# Side-chain edits in a minibinder for adenosyl cobinamide kinase

The binder covers a patch formed by strands near the target's C-terminus, the turn between them and neighbouring loops. The target is adenosyl cobinamide kinase/adenosyl cobinamide phosphate guanylyltransferase from Eubacterium, and the binder is a 68-residue helical minibinder. All structures and outcomes here are computed, and none has been checked by experiment.

Target sequence: MLKLFIGGNSQGHNDLAIKAYNGIIADGKEDSIESIENADVIVNYHEFVRKIMENGKDPLEFSQNINAKAVACDEVGCGVVPMDKKQILYREAVGRSCCILAERAERVTRVICGIGVIIK

Starting binder: SEREEEKRAALRELRDFREDMEAAKEIYREKVAAGELSEEQQREIEAKFREEGEELKELAEEVRELLQ

A model of the two together, with the target as the first chain:
């Protein structure tokens, strides 16, 4: 049902998510929370997490309840030394949100250099 | 401790990325052998692998500094 695509910045996972399902596409960076909640395909999910947190809401609850068929999320966790508390909280929220999505997904693909590696 | 768990997590991420990178290269080689990619597509993907290799080196250096 849900297909999750993860990758580093600009690895092509957004494009693969769009190709995985023909439906309404929302961009976590550019679109409203409501538009994203109603989308069949969500790209830039890590930015959706940021948007939810900036609105004082819990991204884990959203990650449990979205109905999208395909999701693309950046792997936010580069750097072994956090810079400040807000960055730490954001990194953890993205990681936990992706874990929830990965548990729900029927398939998880890590995208490296445009090449999908199925890891679930 | 949290510091020790952070170091172990970083090492796991580095290992997982290296393994997935090698798997991606193998899939790439299979696509080339099957004639699925144009020469231009091959050049683009190989350039991306070189770029990712440099980012991997940077990550490995960050992990190495954490271990010191």
């Amino acid at each position: 049902m849900l297909k999750l695509f993860i990758g580093g910045n600009s690895q092509g996972h957004n494009d693969l998510a769009i190709k995985a399902y023909n439906g309404i596409i929302a961009d976590g960076k550019e679109d409203s929370i409501e538009s994203i909640e109603n989308a069949d395909v969500i790209v830039n999910y890590h930015e959706f997490v940021r948007k939810i947190m900036e609105n004082g809401k819990d991204p884990l609850e959203f990650s449990q309840n979205i109905n999208a068929k395909a999701v693309a999320c950046d792997e936010v966790g580069c750097g072994v030394v956090p810079m400040d508390k807000k960055q730490i909280l954001y990194r953890e929220a993205v990681g936990r949100s992706c874990c929830i999505l990965a548990e729900r997904a029927e398939r998880v693909t890590r995208v490296i250099c445009g090449i999908g590696v199925i890891i679930k | 401790s949290e510091r020790e768990e952070e170091k172990r997590a970083a090492l796991r991420e580095l290992r997982d990325f290296r393994e997935d990178m090698e798997a991606a290269k193998e899939i790439y080689r299979e696509k080339v052998a099957a004639g699925e990619l144009s020469e231009e597509q091959q050049r683009e993907i190989e350039a991306k692998f070189r770029e990712e290799g440099e980012e991997l080196k940077e990550l490995a250096e960050e992990v190495r500094e954490l271990l010191q």

Binder helix 1 initially lies across target R110, I112, I115 and V117, while helix 2 meets target C113, Q11 and V80. Each variant is built on, and compared with, the best design so far. All edits are in the binder.

## A23R

Binder A23, in helix 1, rests against target V117. With arginine here, predicted affinity rises sharply, and the edit is kept. R23 contacts the same valine and forms no new salt bridge, so its long aliphatic stem may simply cover that hydrophobic side chain better than a methyl group.

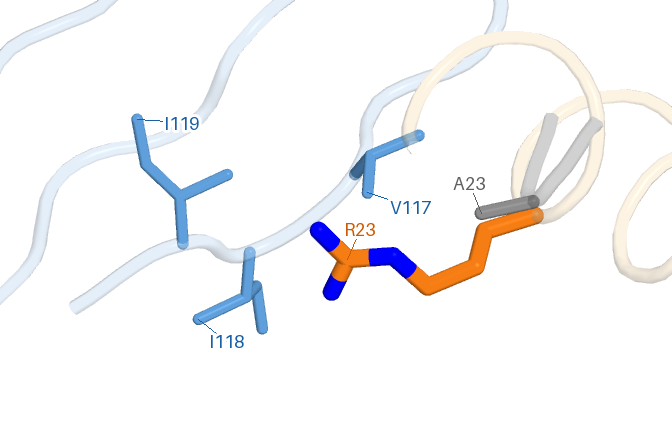
A23R beside target V117, I118 and I119, with the old side chain gray, the new one orange and target residues blue. The close-ups each come from a single predicted structure, whose polar contacts are dashed; the text follows the consensus of the predictions, so the two can differ.

## M21L and I45K

M21 in helix 1 contacts target I112, and I45 in helix 2 only grazes target C113. The pair of edits is predicted to boost binding, and both are carried forward. L21 still meets I112, while K45 hydrogen-bonds to the C113 backbone, which an isoleucine side chain cannot do. That bond is a plausible contributor, although neither edit is tested alone.

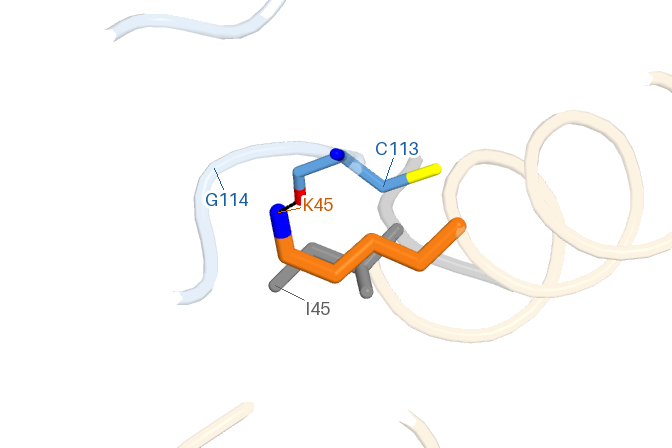
I45K near target C113 and G114.

## E52D and E62K

In helix 2, E52 hydrogen-bonds to target Q11 and E62 brushes target V80. This variant is far inferior by the score and cannot be placed reliably on the target. The shorter aspartate may fail to reach Q11, but the charge reversal at 62 could also matter.

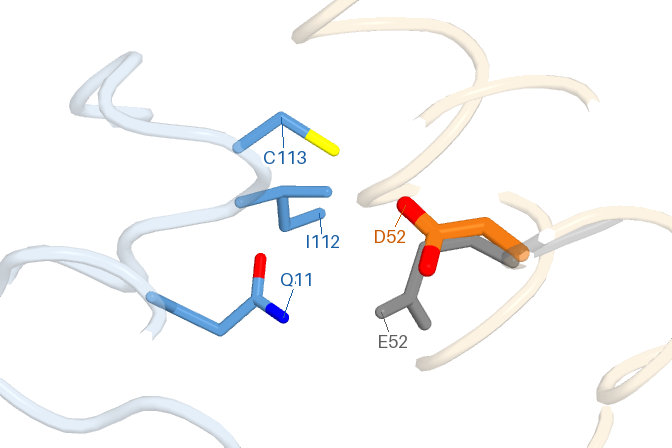
E52D, overlaid on the earlier pose, with target Q11, I112 and C113.

## L21I, R23Y and A24W

Binder L21 touches target I112, R23 touches V117, and A24 sits against I112 and I115. Predicted affinity falls steeply, leaving no dependable model of the complex. Tryptophan may overcrowd a space suited to alanine, though the other edits could share the blame.

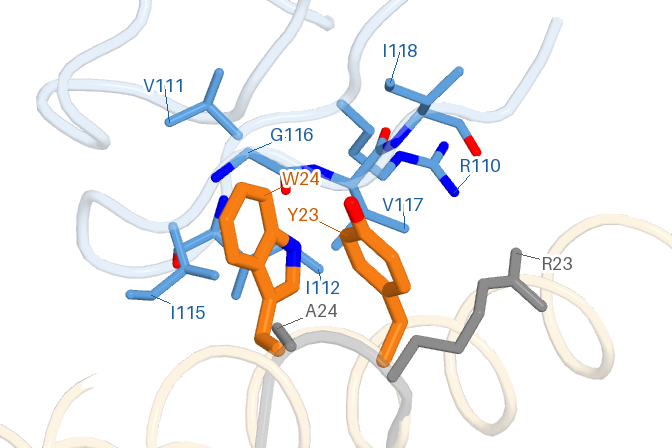
A24W and R23Y, overlaid on the earlier pose, with target I112, I115, V117 and their neighbours.

## R23Q and E52D

R23 covers target V117, and E52 bonds to target Q11. The modelled interaction gets much weaker, and its geometry becomes uncertain. Both replacements are shorter, suggesting that reach matters, but their effects cannot be separated.

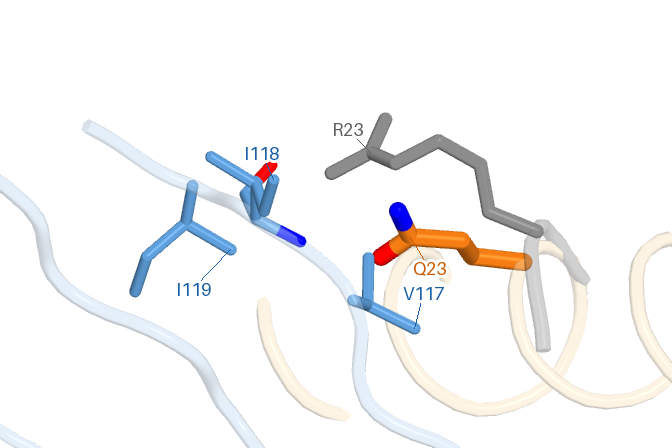
R23Q, overlaid on the earlier pose, with target V117, I118 and I119.

## E13R and F49Y

E13 in helix 1 lightly touches target C78, and F49 in helix 2 lies against target C113. These edits are predicted to diminish binding greatly, and no trustworthy placement emerges. The added hydroxyl may be hard to bury, or R13 may be repelled by target R110.

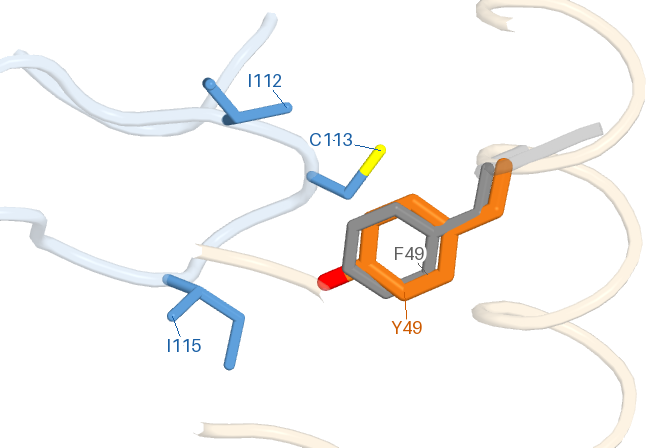
F49Y, overlaid on the earlier pose, with target I112, C113 and I115.

## F17Q and E52K

Binder F17 rests on target R110 and I112, while E52 bonds to Q11. Predicted affinity decreases substantially. Q17 hydrogen-bonds to target E75 and keeps R110 but loses I112, and K52 merely skims I112. The new bond apparently cannot offset the loss of an aromatic ring and the altered contacts at 52.

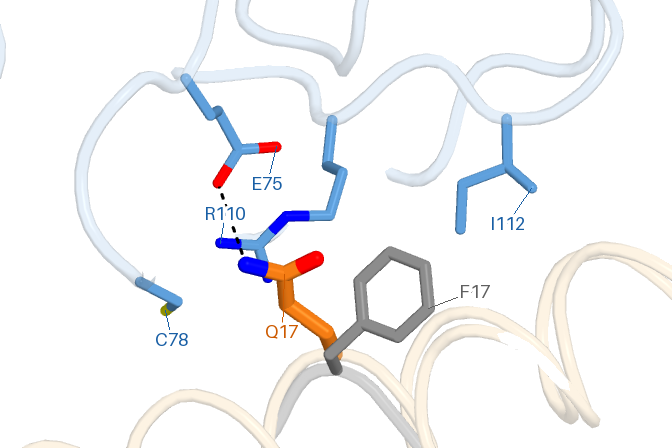
F17Q among target E75, C78, R110 and I112.

## D16G, L21Y and E52I

Binder D16 grazes target R110, L21 contacts I112, and E52 bonds to Q11. The variant is about level by the score and is not adopted. G16 stays near R110, Y21 retains I112, and I52 only brushes Q11, I112 and C113. The Q11 bond is therefore dispensable in this combination, perhaps because the larger Y21 compensates.

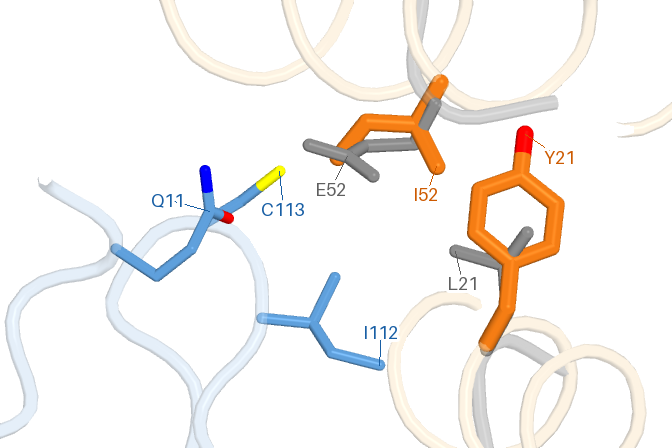
E52I and L21Y with target Q11, I112 and C113.

## R23I, I27Y and L59I

Binder R23 meets target V117, I27 meets I115, and L59 in helix 2 lies on C78 and G79. Predicted affinity falls heavily, with no convincing bound arrangement. Two new β-branched residues may strain the helices, or tyrosine may crowd I115; the cause is unresolved.

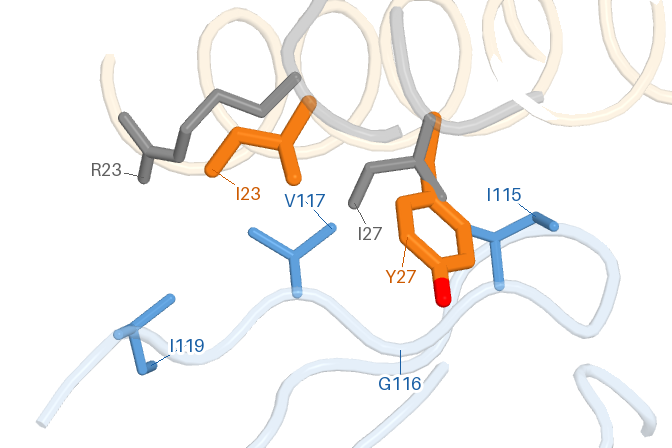
I27Y and R23I, overlaid on the earlier pose, with target I115, G116, V117 and I119.

## K45V and F49L

K45 bonds to the backbone of target C113, and F49 presses against the same residue. By the score the variant is greatly inferior, and its position on the target is uncertain. Valine cannot donate a side-chain hydrogen bond and leucine offers less surface than phenylalanine, so both probably loosen the hold on this turn.

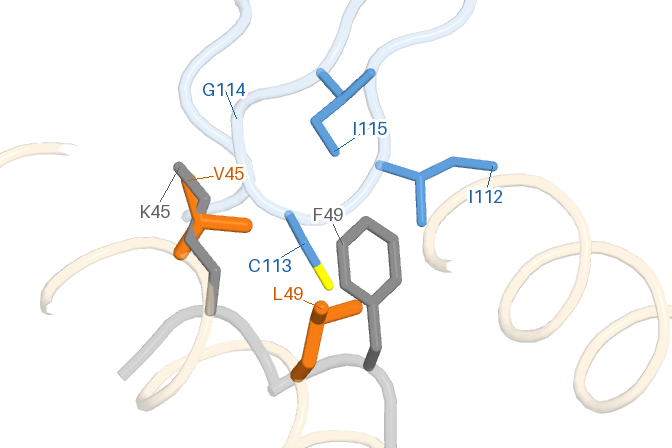
K45V and F49L with target I112, C113, G114 and I115.

## K45I and E52K

These edits replace the binder residues that hydrogen-bond to target C113 and Q11. The modelled interaction gets far weaker and has no reliable geometry. The starting design docks with I45, which casts suspicion on K52 or on losing both bonds together.

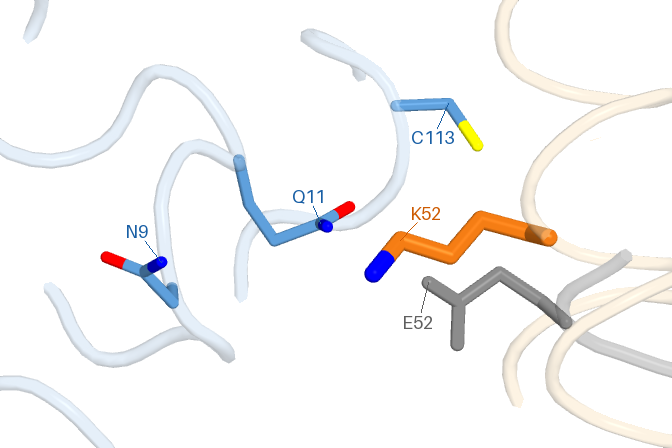
E52K near target N9, Q11 and C113.

## K48I

Binder K48, in helix 2, lies against target C113. This single edit is predicted to diminish binding severely, and the model no longer places the binder with confidence. Lysine's flexible stem may follow the turn while keeping its charge in water, which a short, branched isoleucine cannot imitate.

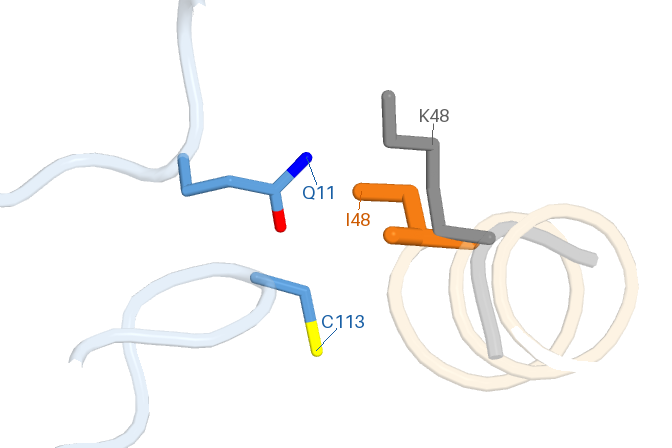
K48I near target Q11 and C113.

## D20F

D20 in helix 1 forms a salt bridge with target R110 and touches V117. Predicted affinity is essentially unchanged, so aspartate stays. F20 contacts R110, I112 and V117, while binder F17, L21 and A24 lose I112 and binder K48 and F49 gain it. Redistributed packing seems to balance the lost salt bridge.

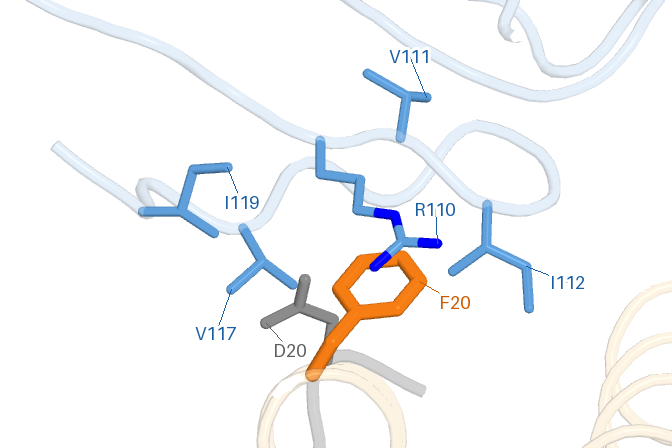
D20F with target R110, V111, I112, V117 and I119.

## K25Y and Y28F

Neither K25 nor Y28, both in helix 1, contacts the target consistently. Predicted affinity increases, and the variant becomes the best design so far. F28 and binder F49 now reach target I115, while Y25 remains without a stable partner. Better burial of I115 may contribute, as may an indirect effect of Y25.

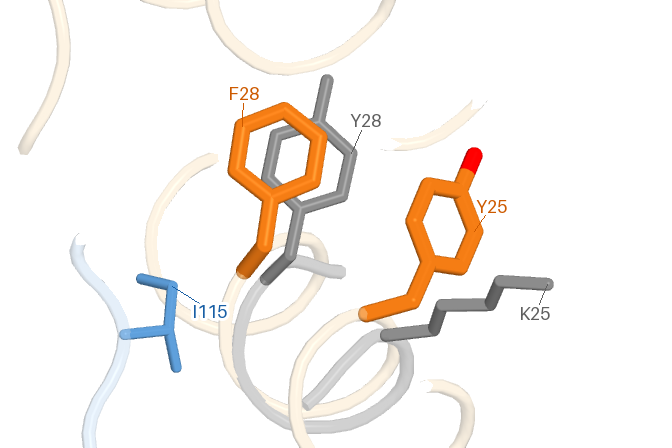
Y28F and K25Y with target I115.

## D20H, F28Y and E55H

Binder D20 pairs with target R110, F28 contacts I115, and E55 in helix 2 has no lasting target contact. The modelled interaction gets stronger, and all three edits are retained. H20 hydrogen-bonds to R110 and rests against it and I119, while binder E13 now forms a salt bridge with R110. H55 finds no partner. The restored Y28 still touches I115, so that contact does not require phenylalanine. The rearrangement around R110 is a likely, though unisolated, source of the gain.

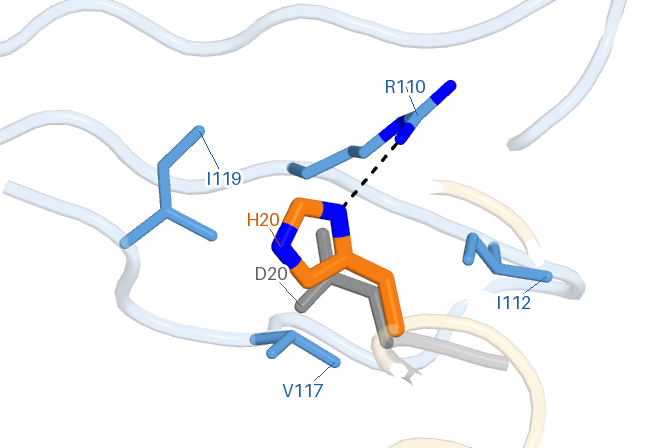
D20H with target R110, I112, V117 and I119.

## E13K

Binder E13 pairs with target R110 but also lies near the like-charged E75. The lysine variant is inferior by the score. K13 only skims target C78 and G79, suggesting that the salt bridge is worth more than relief from repulsion by E75.

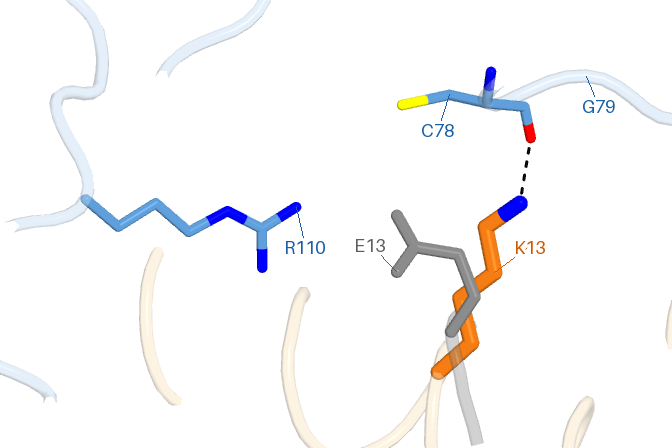
E13K near target C78, G79 and R110.

## K45Y and F49L

Binder K45 and F49 hold target C113 through a backbone hydrogen bond and packing, respectively. Predicted affinity decreases drastically, and no credible docking remains. F49L has now accompanied both a small and a large residue at 45 with the same result, but either position could be responsible.

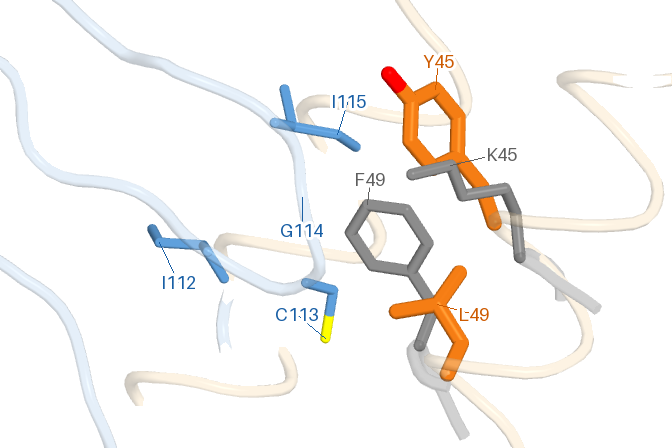
K45Y and F49L with target I112, C113, G114 and I115.

## K31R

K31, in helix 1, leans on target I115. The modelled interaction is about as strong with arginine, and lysine is retained. R31 makes the same contact, probably because either residue offers a suitable aliphatic stem.

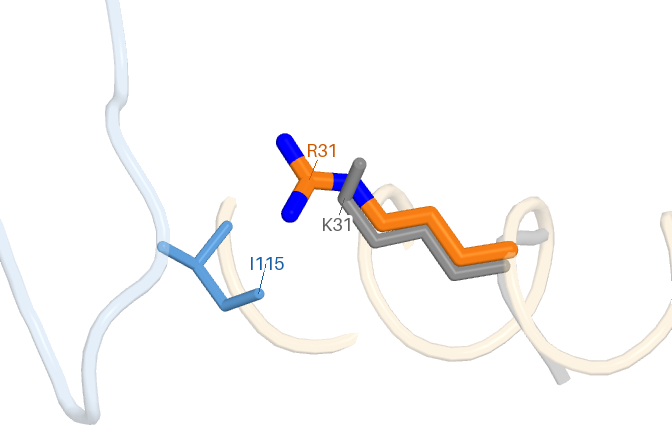
K31R beside target I115.

## The resulting design

The best design overall comes from the D20H, F28Y and E55H variant. It differs from the start by D20H, M21L, A23R, K25Y, I45K and E55H. Its interface is modelled with confidence, and its predicted affinity is far higher than at the start.

Final binder: SEREEEKRAALRELRDFREHLERAYEIYREKVAAGELSEEQQREKEAKFREEGEHLKELAEEVRELLQ

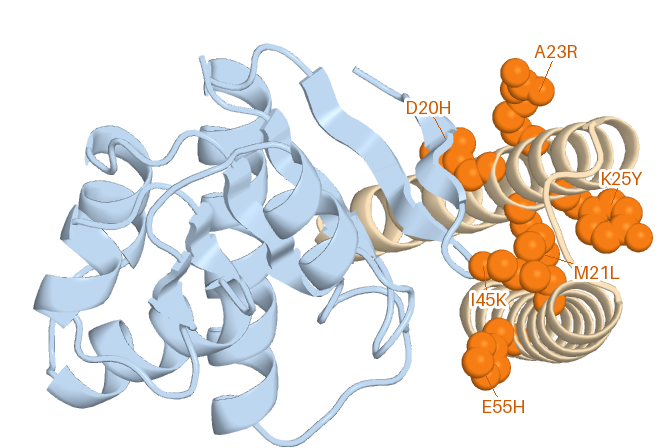
The final complex, with the target pale blue, the binder pale orange and side chains that differ from the start as orange spheres.

## What this target wants from a binder

The predictions favor covering target I112, I115 and V117 with the nonpolar surfaces of helix 1. Binder L21, a small A24, I27, an aromatic residue at 28 and lysine or arginine at 31 serve the two isoleucines. Arginine at 23, over V117, gives the clearest gain from a single edit.

Around target R110, the predictions favor an acid at binder position 13, with histidine at 20 in the best combination. Aspartate and phenylalanine perform alike at 20, so no salt bridge is required from that position.

At target C113, the favored arrangement is binder K45 bonding to the backbone, with K48 and F49 packed alongside. E52 adds a bond to target Q11, although isoleucine is tolerated in one combination.

The clearest edits to avoid are K48I and E13K, each unfavorable alone. Aspartate or lysine at 52, tryptophan at 24, and replacements of F17, R23, K45 or F49 also accompany large predicted losses, but only alongside other edits, so those warnings are less certain.